# Shaping a minibinder for archaeal SUI1

A phenylalanine sat in the middle of this site, the only aromatic side chain on a helix otherwise lined with aliphatic and polar residues. The target was an archaeal homolog of the protein translation factor SUI1, and the binder was a 92-residue, three-helix minibinder. All structures and binding effects described here were computed, not measured.

Target sequence: MSVEILDSILKGVFKEQQVIKIRVEKRKGHRDVTIITGFDTKDPELRKIVSELKSKLACGGTIKDDHVELQGDHRHKVKEFLIAKGFSESNILVE

Starting binder: SLSVRTINRIIDRQARKVYRAGRRKYGRRLLRKFNRFINRFVRRLKRRVRENGTEVDDPNDTPEELREQRRQASRKIGKTLRKIARQFAATQ

Predicted complex (target, then binder):
């Protein structure tokens, strides 16, 4: 088994077990912010995922130290996006 | 190219580090949940490795090339196991 194949297996198995939590938080001016926890915010792949999310949802957003923020209530759309990316539905928790 | 046996040995070595860190961090109730969570990941990983691997190291690789592949595998497996351990912590 090559190291490249091993890396692909590791990523796949990680996604099968990775737990992602998605919630909404009320901010000033009755604005909703979608809060996503469970990502490693130091992983450079997260920037690609968040960039794709922002484009697909036509919303602003940022990566914080321990979570991702997206402007608006996008809970169900984020869940659908992550399932399409290979995350397990049973491990995506909308709160 | 590394054999299934070589990769499994690396998985076990890296997992032992994660189990030790869990024993230092968690009380009994959470430690049982943590160990079950890591065990599940290790089982899934070993299954995929078995499905895609070979019985022997590649005979066309030099000993030095195999040594470098083992180092790379150790780093990648260790990194992923630490990531899954952080995932457990983030959900408690």
């Amino acid at each position: 088994m090559s190291v490249e194949i091993l890396d692909s297996i590791l990523k796949g198995v990680f996604k099968e077990q990775q737990v992602i939590k998605i919630r909404v938080e009320k901010r000033k001016g009755h604005r909703d912010v979608t809060i996503i926890t469970g990502f490693d915010t130091k992983d450079p792949e997260l920037r690609k995922i968040v960039s794709e999310l922002k484009s697909k949802l036509a919303c602003g957003g940022t990566i914080k130290d321990d979570h991702v923020e997206l402007q608006g209530d996008h809970r169900h759309k984020v869940k659908e996006f992550l399932i399409a990316k290979g995350f397990s539905e049973s491990n995506i928790l909308v709160e | 190219s590394l054999s299934v046996r070589t990769i499994n040995r690396i998985i076990d070595r890296q997992a032992r580090k994660v189990y030790r860190a869990g024993r230092r961090k968690y009380g009994r109730r959470l430690l049982r949940k943590f160990n079950r969570f890591i065990n599940r990941f290790v089982r899934r990983l070993k299954r995929r490795v078995r499905e895609n691997g070979t019985e022997v190291d590649d005979p066309n690789d030099t000993p030095e090339e195999l040594r470098e592949q083992r180092r790379q595998a150790s780093r990648k497996i260790g990194k992923t196991l630490r990531k899954i351990a952080r995932q457990f912590a983030a959900t408690q």

The binder's second and third helices lay against the target helix carrying Leu10, Val13 and Phe14, and the end of the third reached the target loops around Val19 and Gly38. Every substitution was made in the binder and judged against the working design, meaning the best one up to that point.

## The contacts along the target helix

What R40T did in the first trial, basically, was leave predicted binding as it was. Arg40, on the binder's second helix, had rested against target Gln17, and the smaller, uncharged threonine did the same. That contact apparently needed neither length nor charge. The starting binder remained the working design.

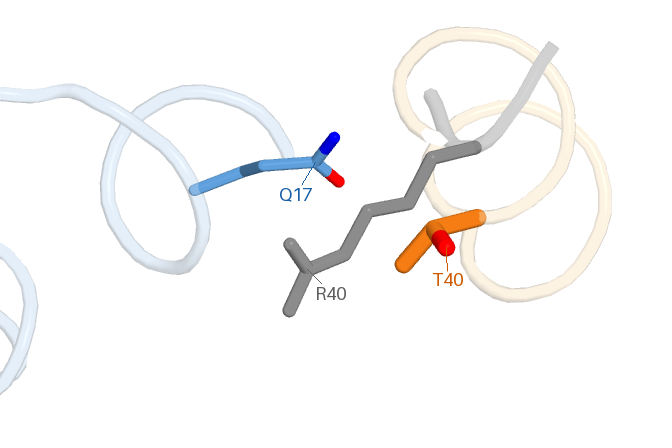
R40T beside target Gln17, with the old side chain in gray, the new one in orange and the target's residues in blue. Each close-up shows one of several predicted models, with close polar atoms joined by dashes; the description keeps to bonds found in a majority of the models.

For F41Y, the computed binding result was parity with the working design. The binder's ring still covered target Val13, Phe14 and Gln17, and the added hydroxyl made a hydrogen bond to the backbone of target Leu10. Meanwhile, binder Ile84 lost touch with Gln17. The extra bond brought no evident benefit, perhaps because burying a hydroxyl costs about what it earns, and Phe41 stayed.

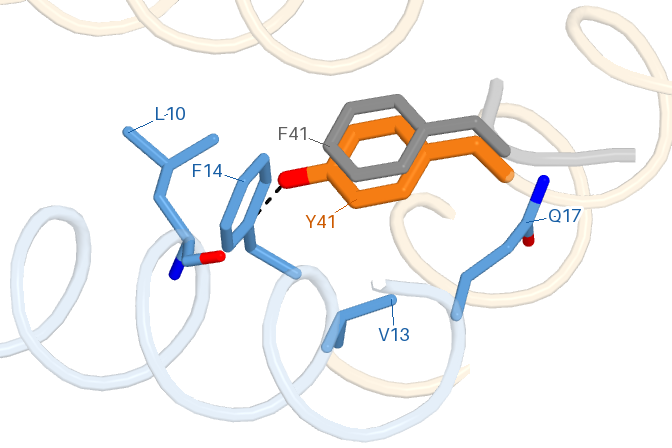
F41Y with target Leu10, Val13, Phe14 and Gln17.

With F37W, R48A and I84Q together, predicted binding came out about equal to the working design's. Binder Trp37 kept the old contacts with target Gln17, and binder Gln84 still lay against target Phe14 and Gln17. Ala48 gave up the arginine's salt bridge to target Glu16 and only grazed target Ile9 and Val13. That bridge looked dispensable, although the other substitutions could have masked a cost. None was kept.

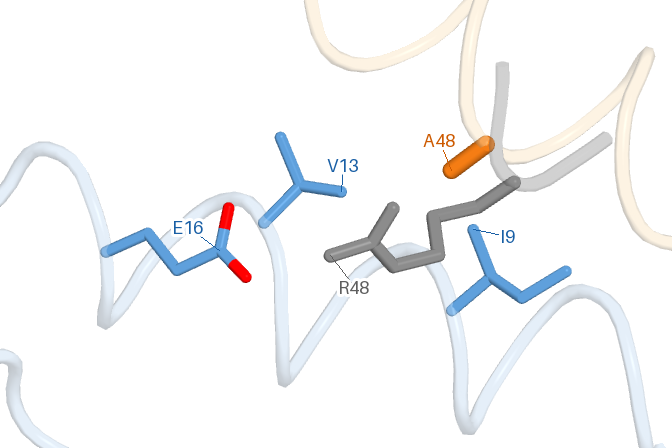
R48A with target Ile9, Val13 and Glu16.

Following R23K, Q72E and K83R, the binder was predicted to hold the target about as strongly as before. Binder position 23 had no persistent target contact either way, and Glu72 leaned on target Val3 as the glutamine had. Arg83 preserved the lysine's packing on target Phe14 and its salt bridge to target Asp43, as one might expect from another long, positive side chain. The working design stood.

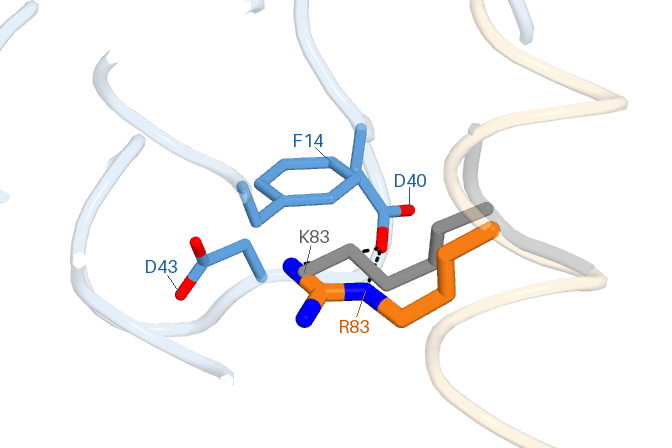
K83R with target Phe14, Asp40 and Asp43.

## The target loops and the neighboring helix face

The Q87N variant was predicted to bind the target far better. Gln87, near the end of the binder's third helix, had packed against target Gln18, Val19 and Gly38 while hydrogen bonding to the Val19 backbone. Asparagine, shorter by one methylene, kept that bond and the Gln18 contact and added a hydrogen bond to the Gly38 backbone. Binder Phe37 also came to rest on Val19.

The likely explanation was geometry: the shorter amide fitted where it could link two separate stretches of target backbone. This variant became the working design.

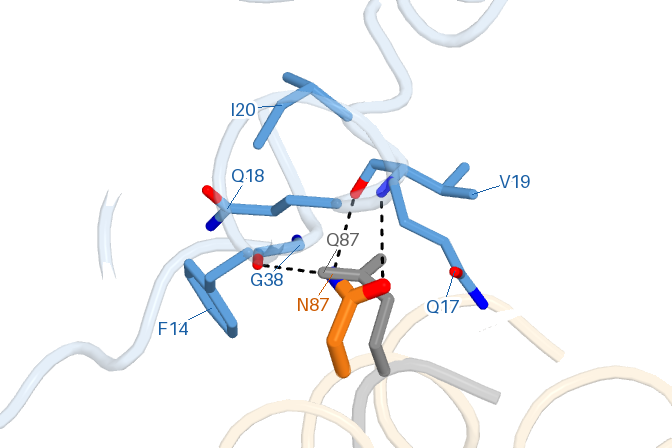
Q87N with target Phe14, Gln17, Gln18, Val19, Ile20 and Gly38.

R48H essentially left modelled binding where it had been. The histidine on the binder's second helix still packed against target Ile9 and Val13 but made no salt bridge to Glu16. As a lone substitution, it gave cleaner evidence that this bridge added little. It was not carried forward.

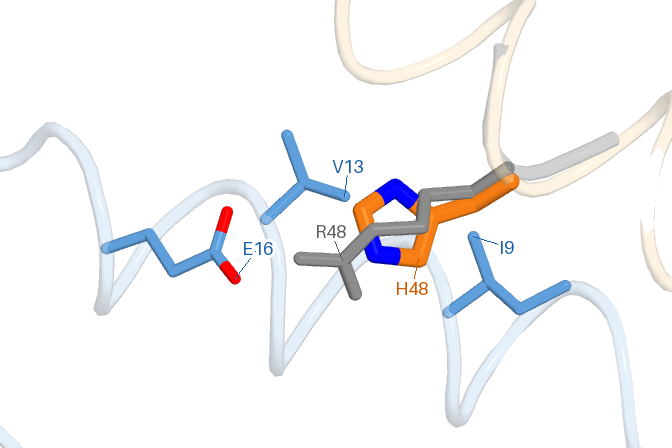
R48H with target Ile9, Val13 and Glu16.

When F41M, R44K and Q72T were examined together, the result was a large loss of predicted binding relative to the working design. Binder Met41 touched only target Gln17, giving up the ring's contacts with Val13 and Phe14. Lys44 traded the arginine's hydrogen bond to Gln17 for contact with Val13 and a salt bridge to target Glu16, while Thr72 stayed on target Val3.

Binder Phe37 and Arg40 lost their hold on the target too, though Asn87 picked up Gln17. Removing a broad aromatic surface from the hydrophobic center was a plausible cause, but the trial did not isolate it. The set was dropped.

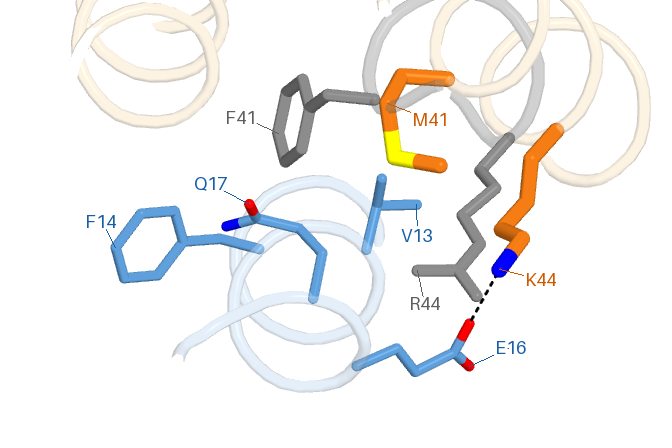
F41M and R44K with target Val13, Phe14, Glu16 and Gln17.

With N87S, predicted binding came out weaker than for the working design. Serine kept the hydrogen bond to the target's Gly38 backbone but lost the bond to Val19 and the packing on Gln18. New contacts from binder Arg86 to target Asp40 and from binder Ala90 to Gly38 did not make up for it. The hydroxyl seemed too short to span both loops, so Asn87 stayed.

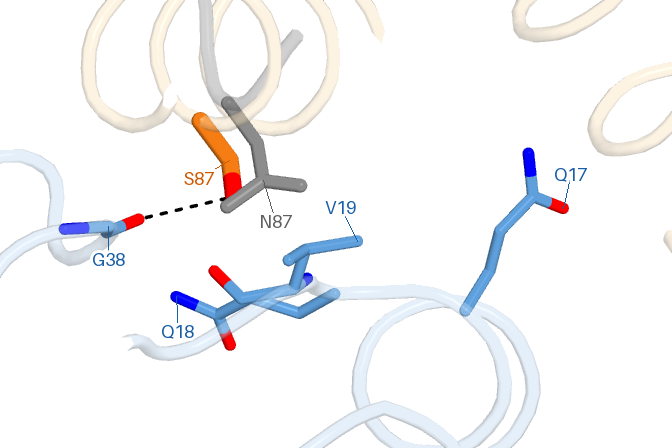
N87S with target Gln17, Gln18, Val19 and Gly38.

## The target's N-terminal end and the loop edge

Following N52A, the binder was expected to bind about as strongly as before. Asn52, on the binder's second helix, had lain against target Ile9, whereas alanine only brushed Ile9 and Met1. This peripheral contact appeared to contribute little, and the working design was unchanged.

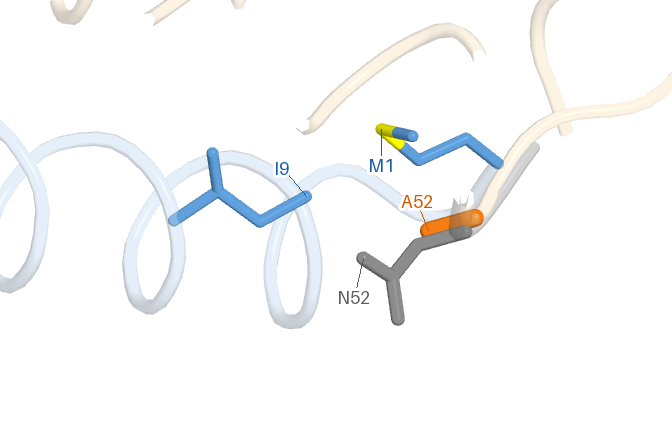
N52A with target Met1 and Ile9.

The variant with N52D, Q72K and I77V probably bound about equally, going by the prediction. Binder Asp52 hardly reached the target, and Lys72 kept the contact with target Val3. Val77, a carbon smaller than isoleucine, held target Leu10 but lost Leu6, which binder Ile7 now touched instead. That repacking may have offset the trimming. None of these substitutions was retained.

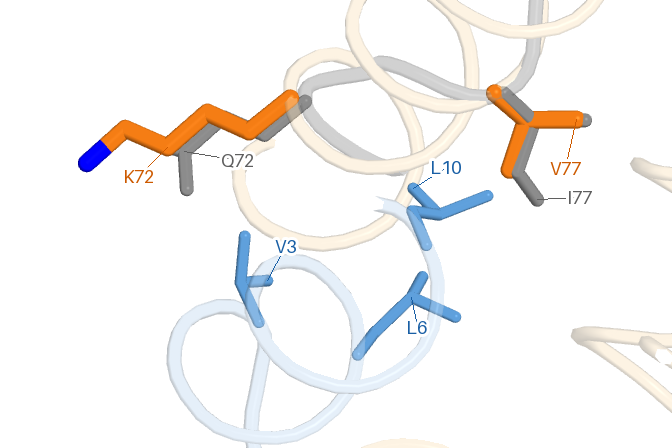
I77V and Q72K with target Val3, Leu6 and Leu10.

What F37V, N52D and N87K did as a group was sharply reduce predicted binding. Binder Val37 lost the phenylalanine's contact with target Val19 and only skimmed Gln17, while Asp52 still met target Ile9. Lys87 packed and hydrogen bonded at target Gly38 but no longer engaged Gln18 or Val19. Binder Arg44 and Ile84 also let go of Gln17, and binder Thr91 of Val19, although Phe41 gained target Leu10.

N52D had already appeared in a neutral trial, so suspicion fell on positions 37 and 87, without separating the two. The set was discarded.

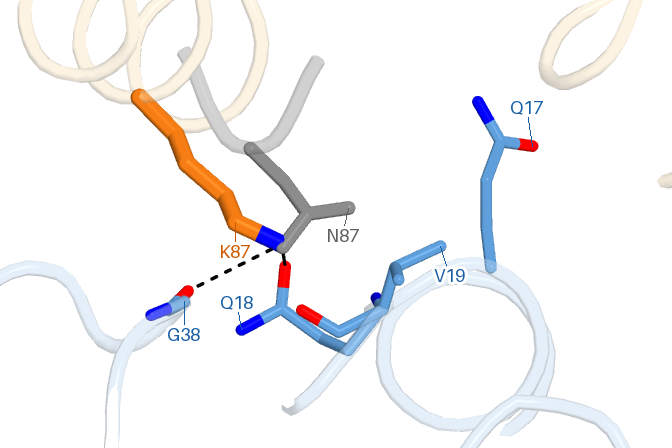
N87K with target Gln17, Gln18, Val19 and Gly38.

For L2W, Q69W and N87Q combined, the computed binding result was a large loss against the working design. Binder Trp2 kept the backbone hydrogen bond to target Met1. Trp69 kept target Val3, added Ser2 and bonded to the Met1 backbone, while binder Ser1 lost its own bond there. At the other end, Gln87 bonded to target Val19 but not Gly38, and binder Thr91 stopped packing on target Lys21.

Since N87Q undid the earlier large gain, it could plausibly explain much of the drop, leaving the tryptophans' effect unknown. Nothing was kept.

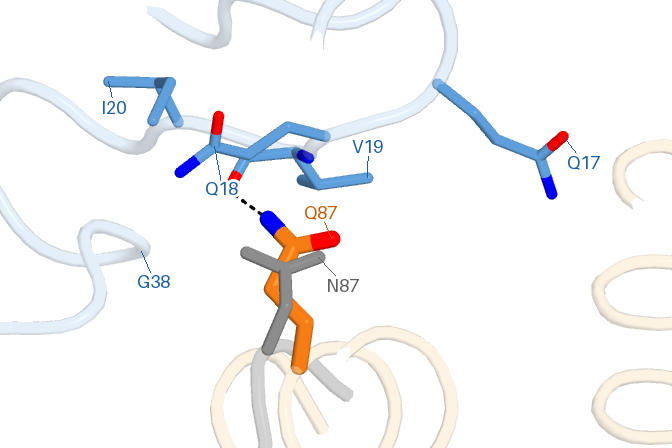
N87Q with target Gln17, Gln18, Val19, Ile20 and Gly38.

## The polar rim and the target strand

With K76N, modelled binding came out about level with the working design's. Lys76, on the binder's third helix, had packed on target Val3 and Asp7 and formed a salt bridge with the aspartate. Asparagine lost Val3 but touched and hydrogen bonded to Asp7, so a neutral polar partner seemed sufficient. Lys76 remained.

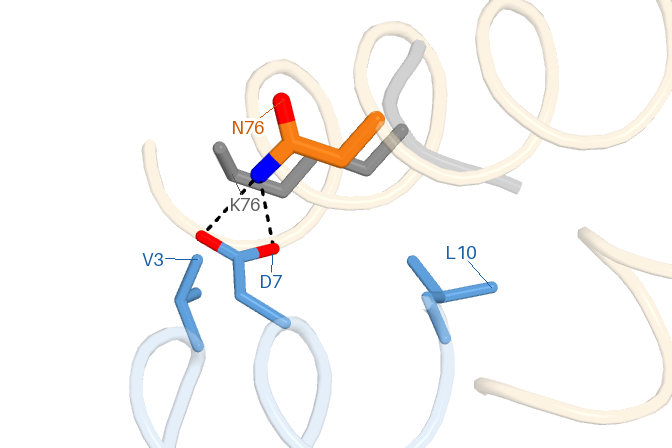
K76N with target Val3, Asp7 and Leu10.

Following Y19R, predicted binding was about as strong as before. This position on the binder's first helix made no lasting target contact as either tyrosine or arginine, which fitted the outcome. The substitution was not adopted.

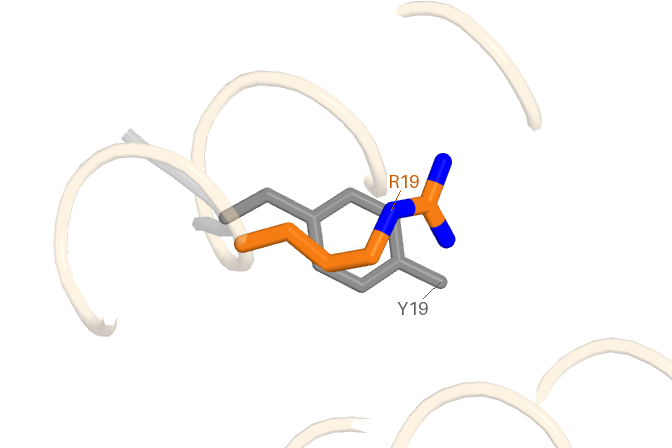
Y19R on the binder, with no target residue close enough to be drawn.

The variant carrying N39D, R48K and T91I was predicted to bind the target better. Binder position 39 stayed clear of the target, and Lys48 kept target Ile9 and Val13 without the bridge to Glu16. Binder Ile91 made the same contacts as the threonine, packing on target Val19 and Lys21 with a backbone hydrogen bond to Lys21. Its more hydrophobic side chain may have suited those surfaces better.

The binder's second helix also rearranged its contacts. Arg44 took over the Glu16 bridge and touched Val13, and Arg40 hydrogen bonded to target Gln17, while Phe37 left Gln17 and Phe41 lost its backbone bond to it. No single substitution could be credited, and all three entered the working design.

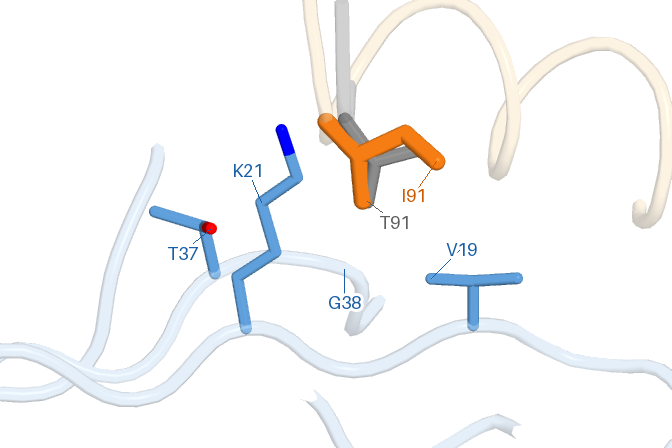
T91I with target Val19, Lys21, Thr37 and Gly38.

What R40N, Q72I and K83E did, basically, was cut predicted binding by a large margin. Binder Arg40 had by now been hydrogen bonding to target Gln17 and Asn91, and the shorter asparagine scarcely reached Gln17. Ile72 still met target Val3. Glu83 still met target Phe14, but it put a negative charge near the target's Asp40 and Asp43, and binder Arg86 lost its bridge to Asp40. Binder Phe37 slipped from target Val19 back to Gln17, Phe41 regained its backbone bond to Gln17, and Leu45 lost target Val13.

Charge repulsion and the lost arginine bonds were both plausible causes. R40T had been harmless earlier, but that was before those bonds had formed. The set was rejected.

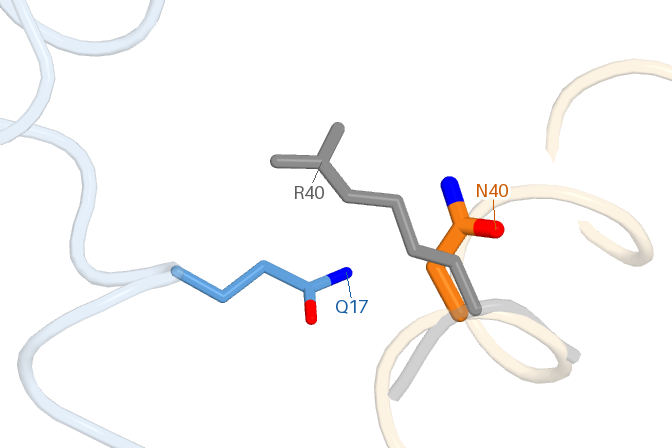
R40N beside target Gln17, with the old binder laid onto the new pose.

## The whole interface

The best design overall carried N39D, R48K, Q87N and T91I. It was predicted to bind far better than the starting binder, with a confidently modelled interface.

Final binder: SLSVRTINRIIDRQARKVYRAGRRKYGRRLLRKFNRFIDRFVRRLKRKVRENGTEVDDPNDTPEELREQRRQASRKIGKTLRKIARNFAAIQ

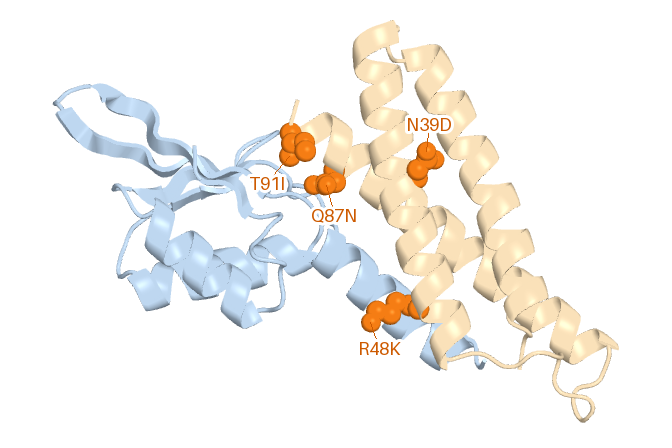
The whole final complex, with the target in pale blue, the binder in pale orange and the side chains that differ from the start as orange spheres.

The predictions favored a short amide at binder position 87, linking the backbones of target Val19 and Gly38. Asparagine outperformed both the longer glutamine and the smaller serine, and lysine appeared only in a much weaker variant. They also favored hydrophobic cover over target Leu10, Val13 and Phe14, supplied by binder Phe41, Leu45, Ile77 and Ile84, with either aromatic ring tried at position 41 serving. Less certainly, they favored a large ring at binder position 37 and isoleucine at 91, both beside target Val19.

Around that core, the preferred design kept binder Arg40 and Arg44 near target Gln17 and Glu16, and positive residues at binder positions 83 and 86 near the target's aspartates. Binder positions 48, 52 and 76 tolerated varied side chains. The changes to avoid, by these predictions, were replacing Asn87 and, on the weaker evidence of combined substitutions, removing the ring at 37 or 41, shortening Arg40 once it was hydrogen bonded, or placing an acid at 83.